User: The target is the ribosomal processing cysteine protease Prp from Peptoniphilus: MTKIKFFKEKDYYYGFKASGHADGGEYERIVCAGISALTETFYFSLIELLGFRDEDIKEEVSDGFLSIKICENYIDDKVQFAFKYLILGLKKIDETYPRYLKLEV

The starting minibinder is: NEIELMRILAEIILTTVRLILENNPNAANAFADQFEEIDEVYEKVMESEDEEENAEAFERLVDLFLDFLRDIRRFRKRERREEEEEGEEQ

Here is the predicted structure of the unmutated complex.
């Protein structure tokens, strides 16, 4: 099961962390692929579409763990939309595969 | 429905790849073959009605997408180095 928690400051999203182990369920590979598609699209959109540089984003990656935090300028309306769009997609995955994702928004 | 969800995610992937390439013409030229393969697998996700075939196509699409993101990141890093070298030479 993958757990994803979003970080907020004064009602503005500024990051998330994802953690968990592959439990070998029937749909685990598909759920992991879907989460990867959404989170990588979100990360890349910050850089390629919204003009963030790599140094503007704190990324921590290790086995079974990913954390992304935007250091500054996350209150921008486009950034907040990107977070809400990511959250919407993750909620759809959770609704379809209820045992594979725990989402804390 | 699982097939519908995978098709929605596939649309997001393809749209993202297109937007990245539209914003960098040199990358669009360099990655034309990768985009063509991504587009072909995307169509399989949109056309397959069998859950197993759909899931297999989607997993392949995500693999191609992740490879693309890694490669585009390397490509942009090389471009920045070349721009810095040209600026220093004056």
């Amino acid at each position: 099961m993958t757990k994803i928690k979003f970080f907020k400051e004064k009602d503005y999203y500024y990051g998330f962390k994802a953690s968990g182990h592959a439990d070998g369920g029937e749909y685990e590979r598909i759920v992991c692929a879907g989460i990867s598609a959404l989170t990588e699209t979100f990360y890349f959109s910050l850089i390629e579409l919204l003009g963030f540089r790599d140094e503007d984003i704190k990324e921590e990656v290790s086995d079974g763990f990913l954390s992304i935090k935007i250091c500054e300028n996350y209150i921008d309306d486009k950034v907040q939309f990107a977070f809400k769009y990511l959250i919407l997609g993750l909620k759809k995955i959770d609704e379809t595969y209820p045992r594979y994702l725990k989402l804390e928004v | 429905n699982e097939i519908e969800l995978m098709r929605i995610l596939a649309e997001i992937i393809l749209t993202t790849v297109r937007l990245i390439l539209e914003n960098n013409p040199n990358a669009a030229n360099a990655f034309a073959d990768q985009f063509e393969e991504i587009d072909e697998v995307y169509e399989k996700v949109m056309e397959s009605e069998d859950e197993e075939e759909n899931a297999e196509a989607f997993e392949r699409l995500v693999d191609l997408f992740l490879d693309f993101l890694r490669d585009i990141r390397r490509f942009r890093k090389r471009e920045r180095r070349e721009e810095e070298e040209e600026g220093e030479e004056q």

Where do they meet?

Advisor: Binder helices 1 and 3 cover a mostly helical site, where the target's hydrophobic I30, L38, F44 and I93 lie among charged residues such as R29, E40 and E48. All structures and binding effects here are computed and would need confirming by experiment.

User: Is the binder's F65N variant predicted to bind better?

Advisor: No, predicted worse. F65, on helix 3, only grazes target A37 and T41, yet asparagine leaves the binder without a reliable pose. A large, mostly nonpolar side chain may matter here.

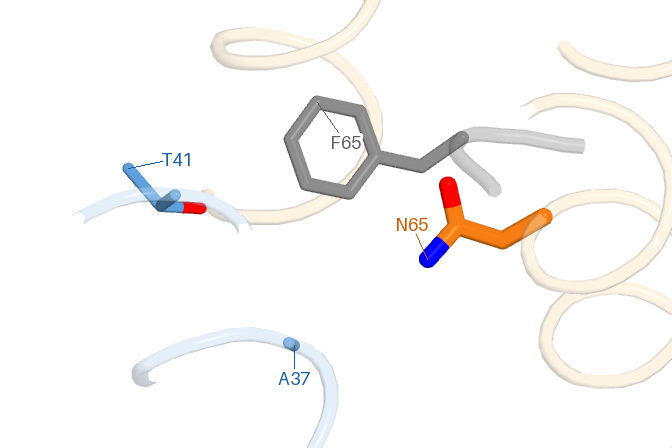
F65N beside target A37 and T41, with the old side chain gray, the new one orange and target residues blue. In every panel, a dashed line is a polar contact in that particular model; the description keeps to bonds found in a majority of the models.

User: Does F58T/F65L push affinity up or down?

Advisor: Down, in the prediction. Helix 3 loses two rings, including F58, which rests against target A33 and G34. No convincing complex forms, and neither mutation can be blamed alone.

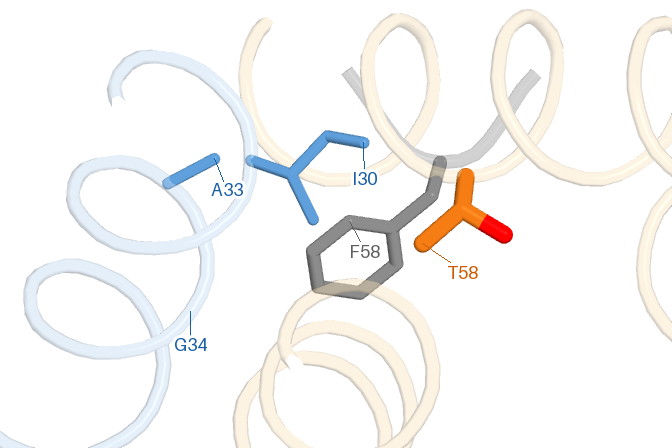
F58T, overlaid on the baseline pose, near target I30, A33 and G34.

User: Tell me if M6R/I12H compromises binding.

Advisor: Yes, predicted binding suffers. On helix 1, M6 meets target I30 and Y97, while I12 meets T41 and Y85. The candidate's placement is uncertain, perhaps because polar replacements are costly to bury.

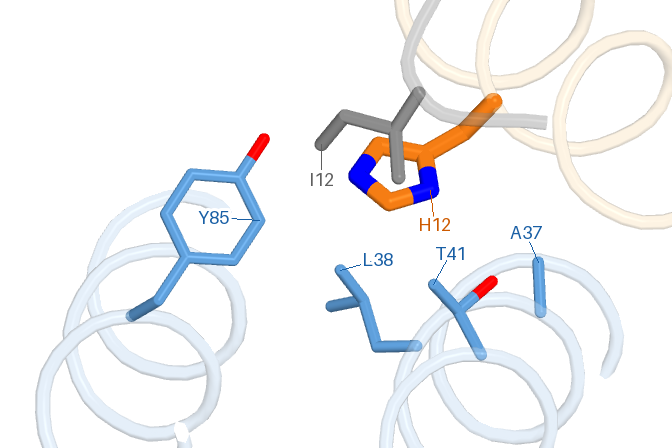
I12H near target A37, L38, T41 and Y85.

User: Could E59W boost affinity?

Advisor: No, it is expected to reduce it. Binder E59, on helix 3, forms a salt bridge with target R29. Tryptophan gives no dependable pose, so lost charge and added bulk are both possible causes.

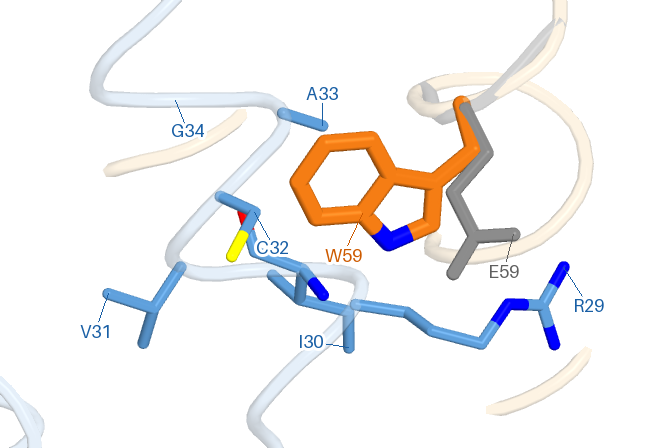
E59W, overlaid on the baseline pose, near target R29, I30 and A33.

User: Does R76H strengthen the binder's hold?

Advisor: No, modelled binding gets weaker. R76, on helix 3, pairs with target E48. Histidine, shorter and mostly neutral, probably cannot keep that salt bridge, and the pose becomes doubtful.

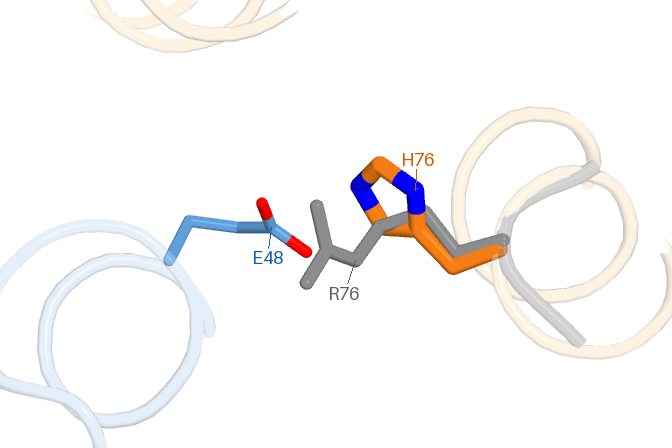
R76H, overlaid on the baseline pose, near target E48.

User: Any binding benefit from L5I/R76M?

Advisor: None, it's a predicted liability. L5, on helix 1, nestles against target K92, I93 and T96. Isoleucine branches closer to the backbone, and methionine removes the charge facing target E48. Either could explain the unsettled pose.

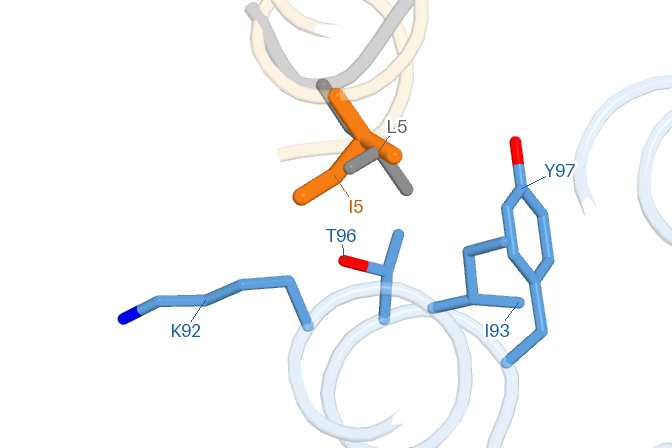
L5I, overlaid on the baseline pose, near target K92, I93, T96 and Y97.

User: Is V62W predicted to be the better binder?

Advisor: No, predicted worse. V62, on helix 3, sits against target A33. The candidate has no clear placement, suggesting too little room for tryptophan.

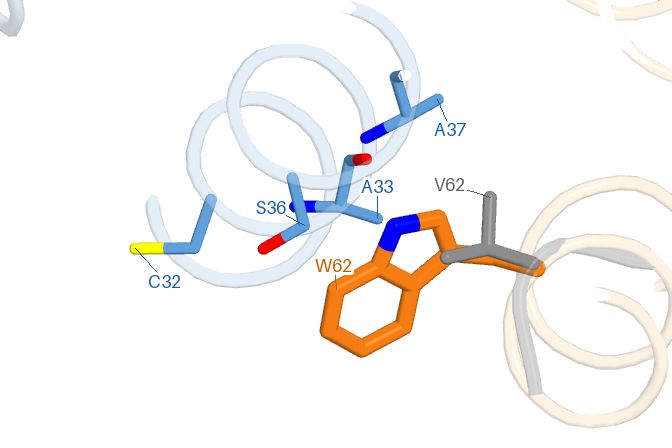
V62W, overlaid on the baseline pose, near target A33, S36 and A37.

User: Which way does L9Y/L69Q move affinity?

Advisor: Down, as computed. L9 on helix 1 contacts target L38 and I93, and L69 on helix 3 contacts E40 and F44. Tyrosine may crowd its hydrophobic patch, but without a trustworthy pose or separate mutations, the cause stays open.

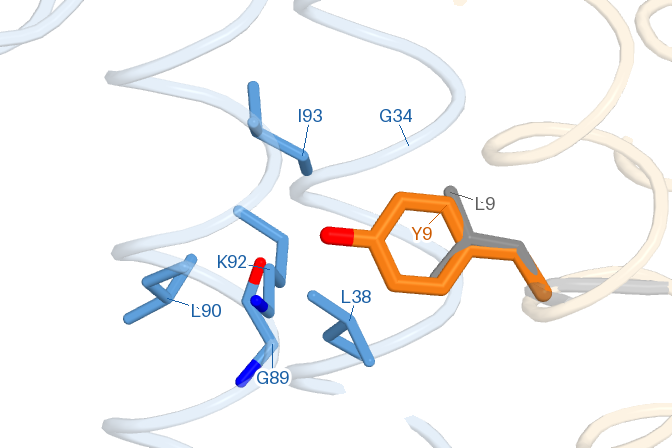
L9Y, overlaid on the baseline pose, near target L38, G89 and I93.

User: Tell me whether I20D compromises binding.

Advisor: Yes, it is predicted to. I20, on helix 1, lies against target F44 and E48. Aspartate removes nonpolar surface and may repel E48, which could explain why the candidate docks unreliably.

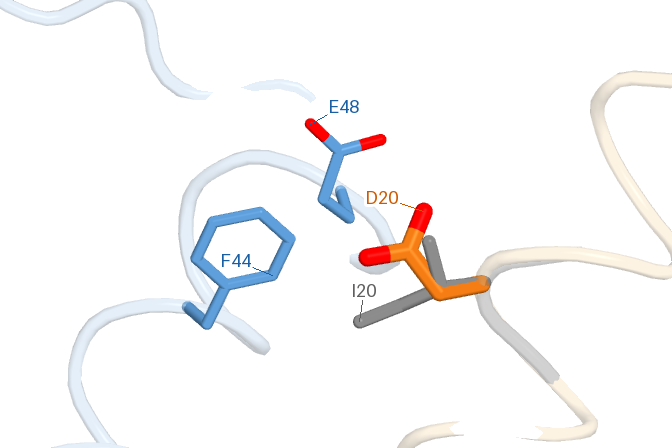
I20D, overlaid on the baseline pose, near target F44 and E48.

User: Could F58S boost binding?

Advisor: No, predicted binding drops, and the pose is uncertain. This isolates position 58, suggesting that its ring fills space over the target's small A33 and G34 that serine cannot. The starting design remains the baseline.

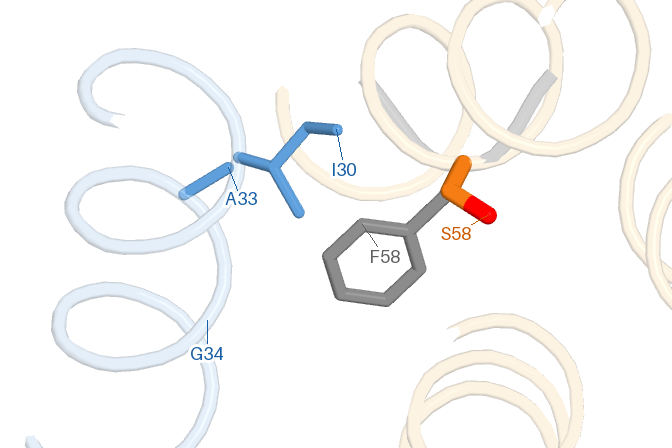
F58S, overlaid on the baseline pose, near target I30, A33 and G34.

User: Does N23K/L69N strengthen the hold?

Advisor: Yes, modelled binding strengthens, and this becomes the baseline. On helix 1, N23 only brushes target L49, whereas K23 lies along E48 and hydrogen-bonds to its backbone. N69 keeps leucine's contact with target F44 and hydrogen-bonds to E40, plausibly suiting that carboxylate better. Binder F65 also gains target E40, while binder R73 gains target Y43 and a salt bridge to the target's E59. Neither mutation can take sole credit.

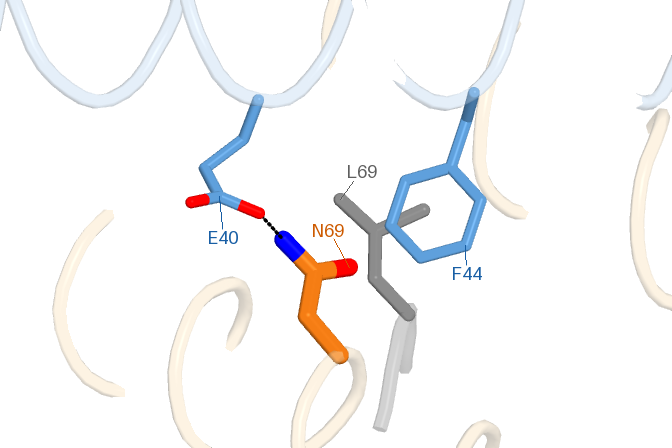
L69N beside target E40 and F44.

User: Any benefit from E2K/R80Q?

Advisor: Yes, a predicted benefit, so both carry forward. On helix 1, K2 keeps glutamate's contacts with target T96 and Y97 and adds packing and a hydrogen bond with Y27. On helix 3, Q80 gives up arginine's salt bridge to target E55.

Elsewhere, binder K77 pairs with target D54, binder R73 gains a hydrogen bond to Y43 but loses a bridge to E40, and binder L19 leaves L49. Reaching target Y27 may help, though nothing isolates it.

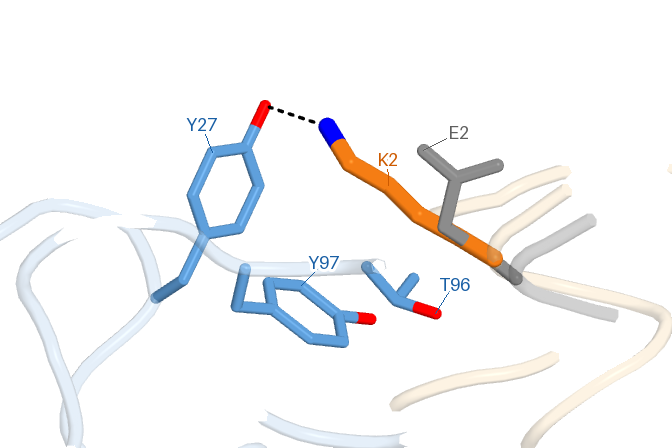
E2K beside target Y27, T96 and Y97.

User: Is the I8Y candidate predicted to bind better?

Advisor: Yes, predicted better, and it becomes the baseline. I8, on helix 1, has no lasting target contact, while the longer tyrosine reaches target K92, probably widening the packed surface. Binder L19 regains target L49 and binder E59 meets I30, although the bridge to target D54 goes.

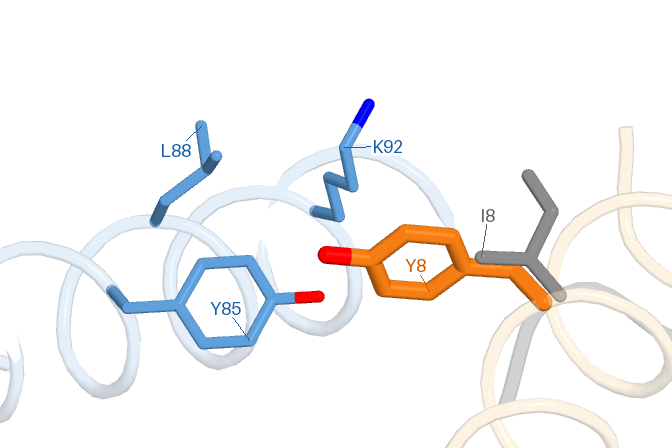
I8Y near target Y85, L88 and K92.

User: Does E59L send affinity up or down?

Advisor: Up, by prediction, and it is kept. In this baseline, binder E59 touches target R29 and I30 without its original salt bridge. Leucine keeps both contacts and may better suit I30 and arginine's nonpolar stem, without tryptophan's bulk. Binder K2 loses its packing with target Y27, as does F58 with I30.

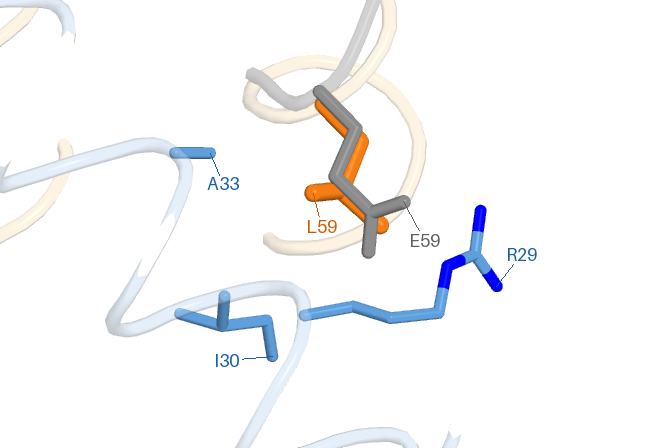
E59L beside target R29, I30 and A33.

User: Tell me if F65Y compromises binding.

Advisor: No, predicted binding is about level, so the baseline stays. F65 contacts target A37 and E40. Tyrosine keeps A37 and trades E40 for a hydrogen bond to T41, while binder I12 gains target Y85. Retaining the ring may be why it is tolerated.

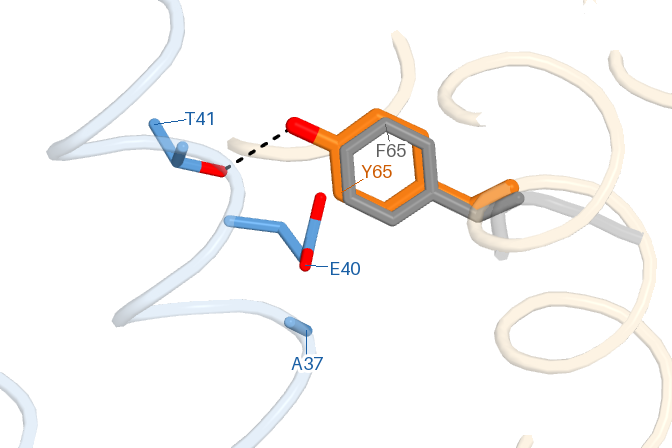
F65Y beside target A37, E40 and T41.

User: Could N54S boost affinity?

Advisor: No, it is expected to stay level, and the mutation is dropped. Neither side chain at this helix 3 position steadily engages the target.

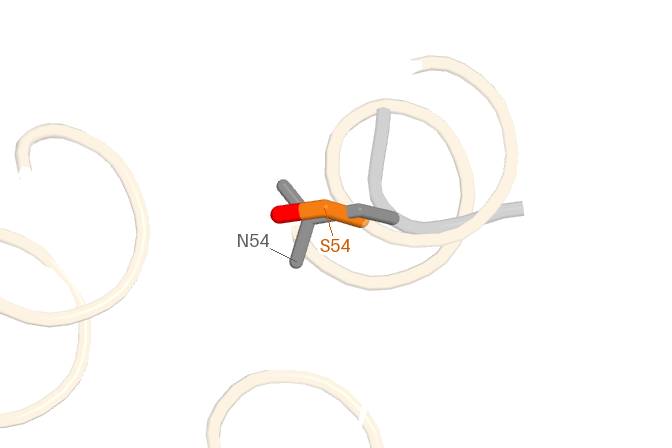
N54S, with no target residue close enough to draw.

User: Does F65Y/L66K strengthen the hold?

Advisor: No, computed binding stays roughly where it was, and the baseline stands. L66, on helix 3, rests against target S36 and E40. Lysine keeps E40 and hydrogen-bonds to S36, while Y65 again bonds to T41. Binder I12 gains target Y85, and binder N24 bonds to E48 as K23 loses its packing there. The new bonds may merely repay the cost of displacing water.

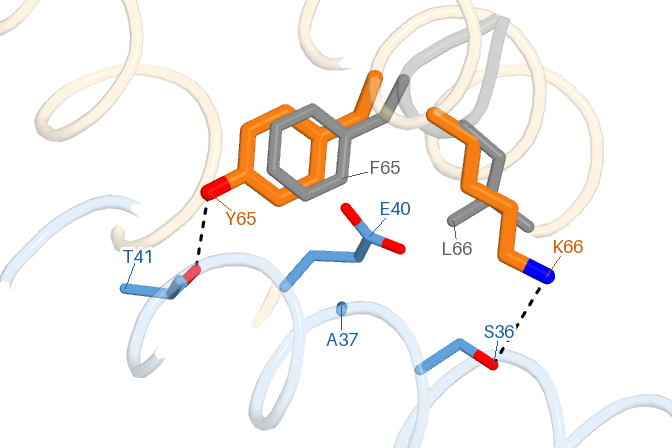
F65Y/L66K beside target S36, A37, E40 and T41.

User: Any binding benefit from R73K?

Advisor: No predicted benefit or harm, so R73 stays. From helix 3 it contacts target Y43 and F44 and bridges to target E59, whereas lysine only skims Y43 and D54. The contacts don't explain the tie.

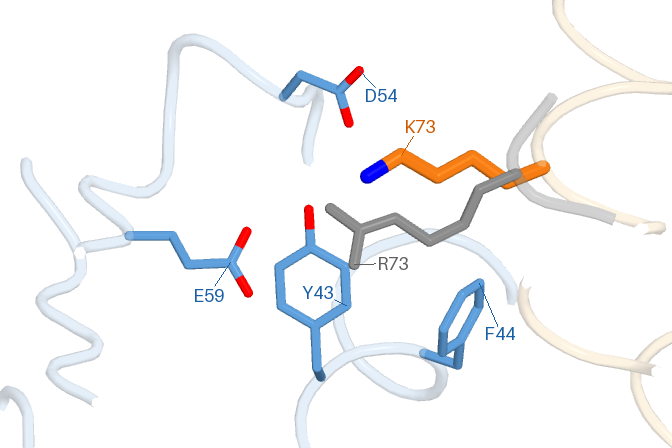
R73K near target Y43, F44, D54 and E59.

User: Which design is best overall?

Advisor: The one carrying E2K/I8Y/N23K/E59L/L69N/R80Q, predicted to bind far better than the start, with a confidently modelled interface: NKIELMRYLAEIILTTVRLILEKNPNAANAFADQFEEIDEVYEKVMESEDEEENAEAFLRLVDLFLDFNRDIRRFRKREQREEEEEGEEQ

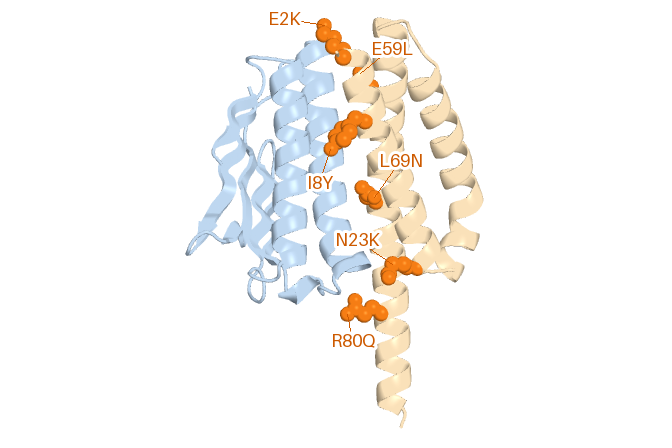
The final complex, with the target pale blue, the binder pale orange and the changed side chains as orange spheres.

User: What does this target want from a binder?

Advisor: The predictions favor a closely fitted hydrophobic face: L5, M6, L9, I12 and I20 on binder helix 1, with Y8 reaching target K92. On helix 3, they favor rings at 58 and 65, leucine at 59 and a compact V62.

They also favor polar partners for the target's polar groups: binder R76 for E48 and, on evidence from paired mutations only, K23 for E48, N69 for E40 and K2 for Y27.

They disfavor small polar residues at binder positions 58 and 65, aspartate at 20, tryptophan at 59 or 62, and losing the charge at 76. Extra hydrogen bonds from 65 and 66 bring no predicted gain.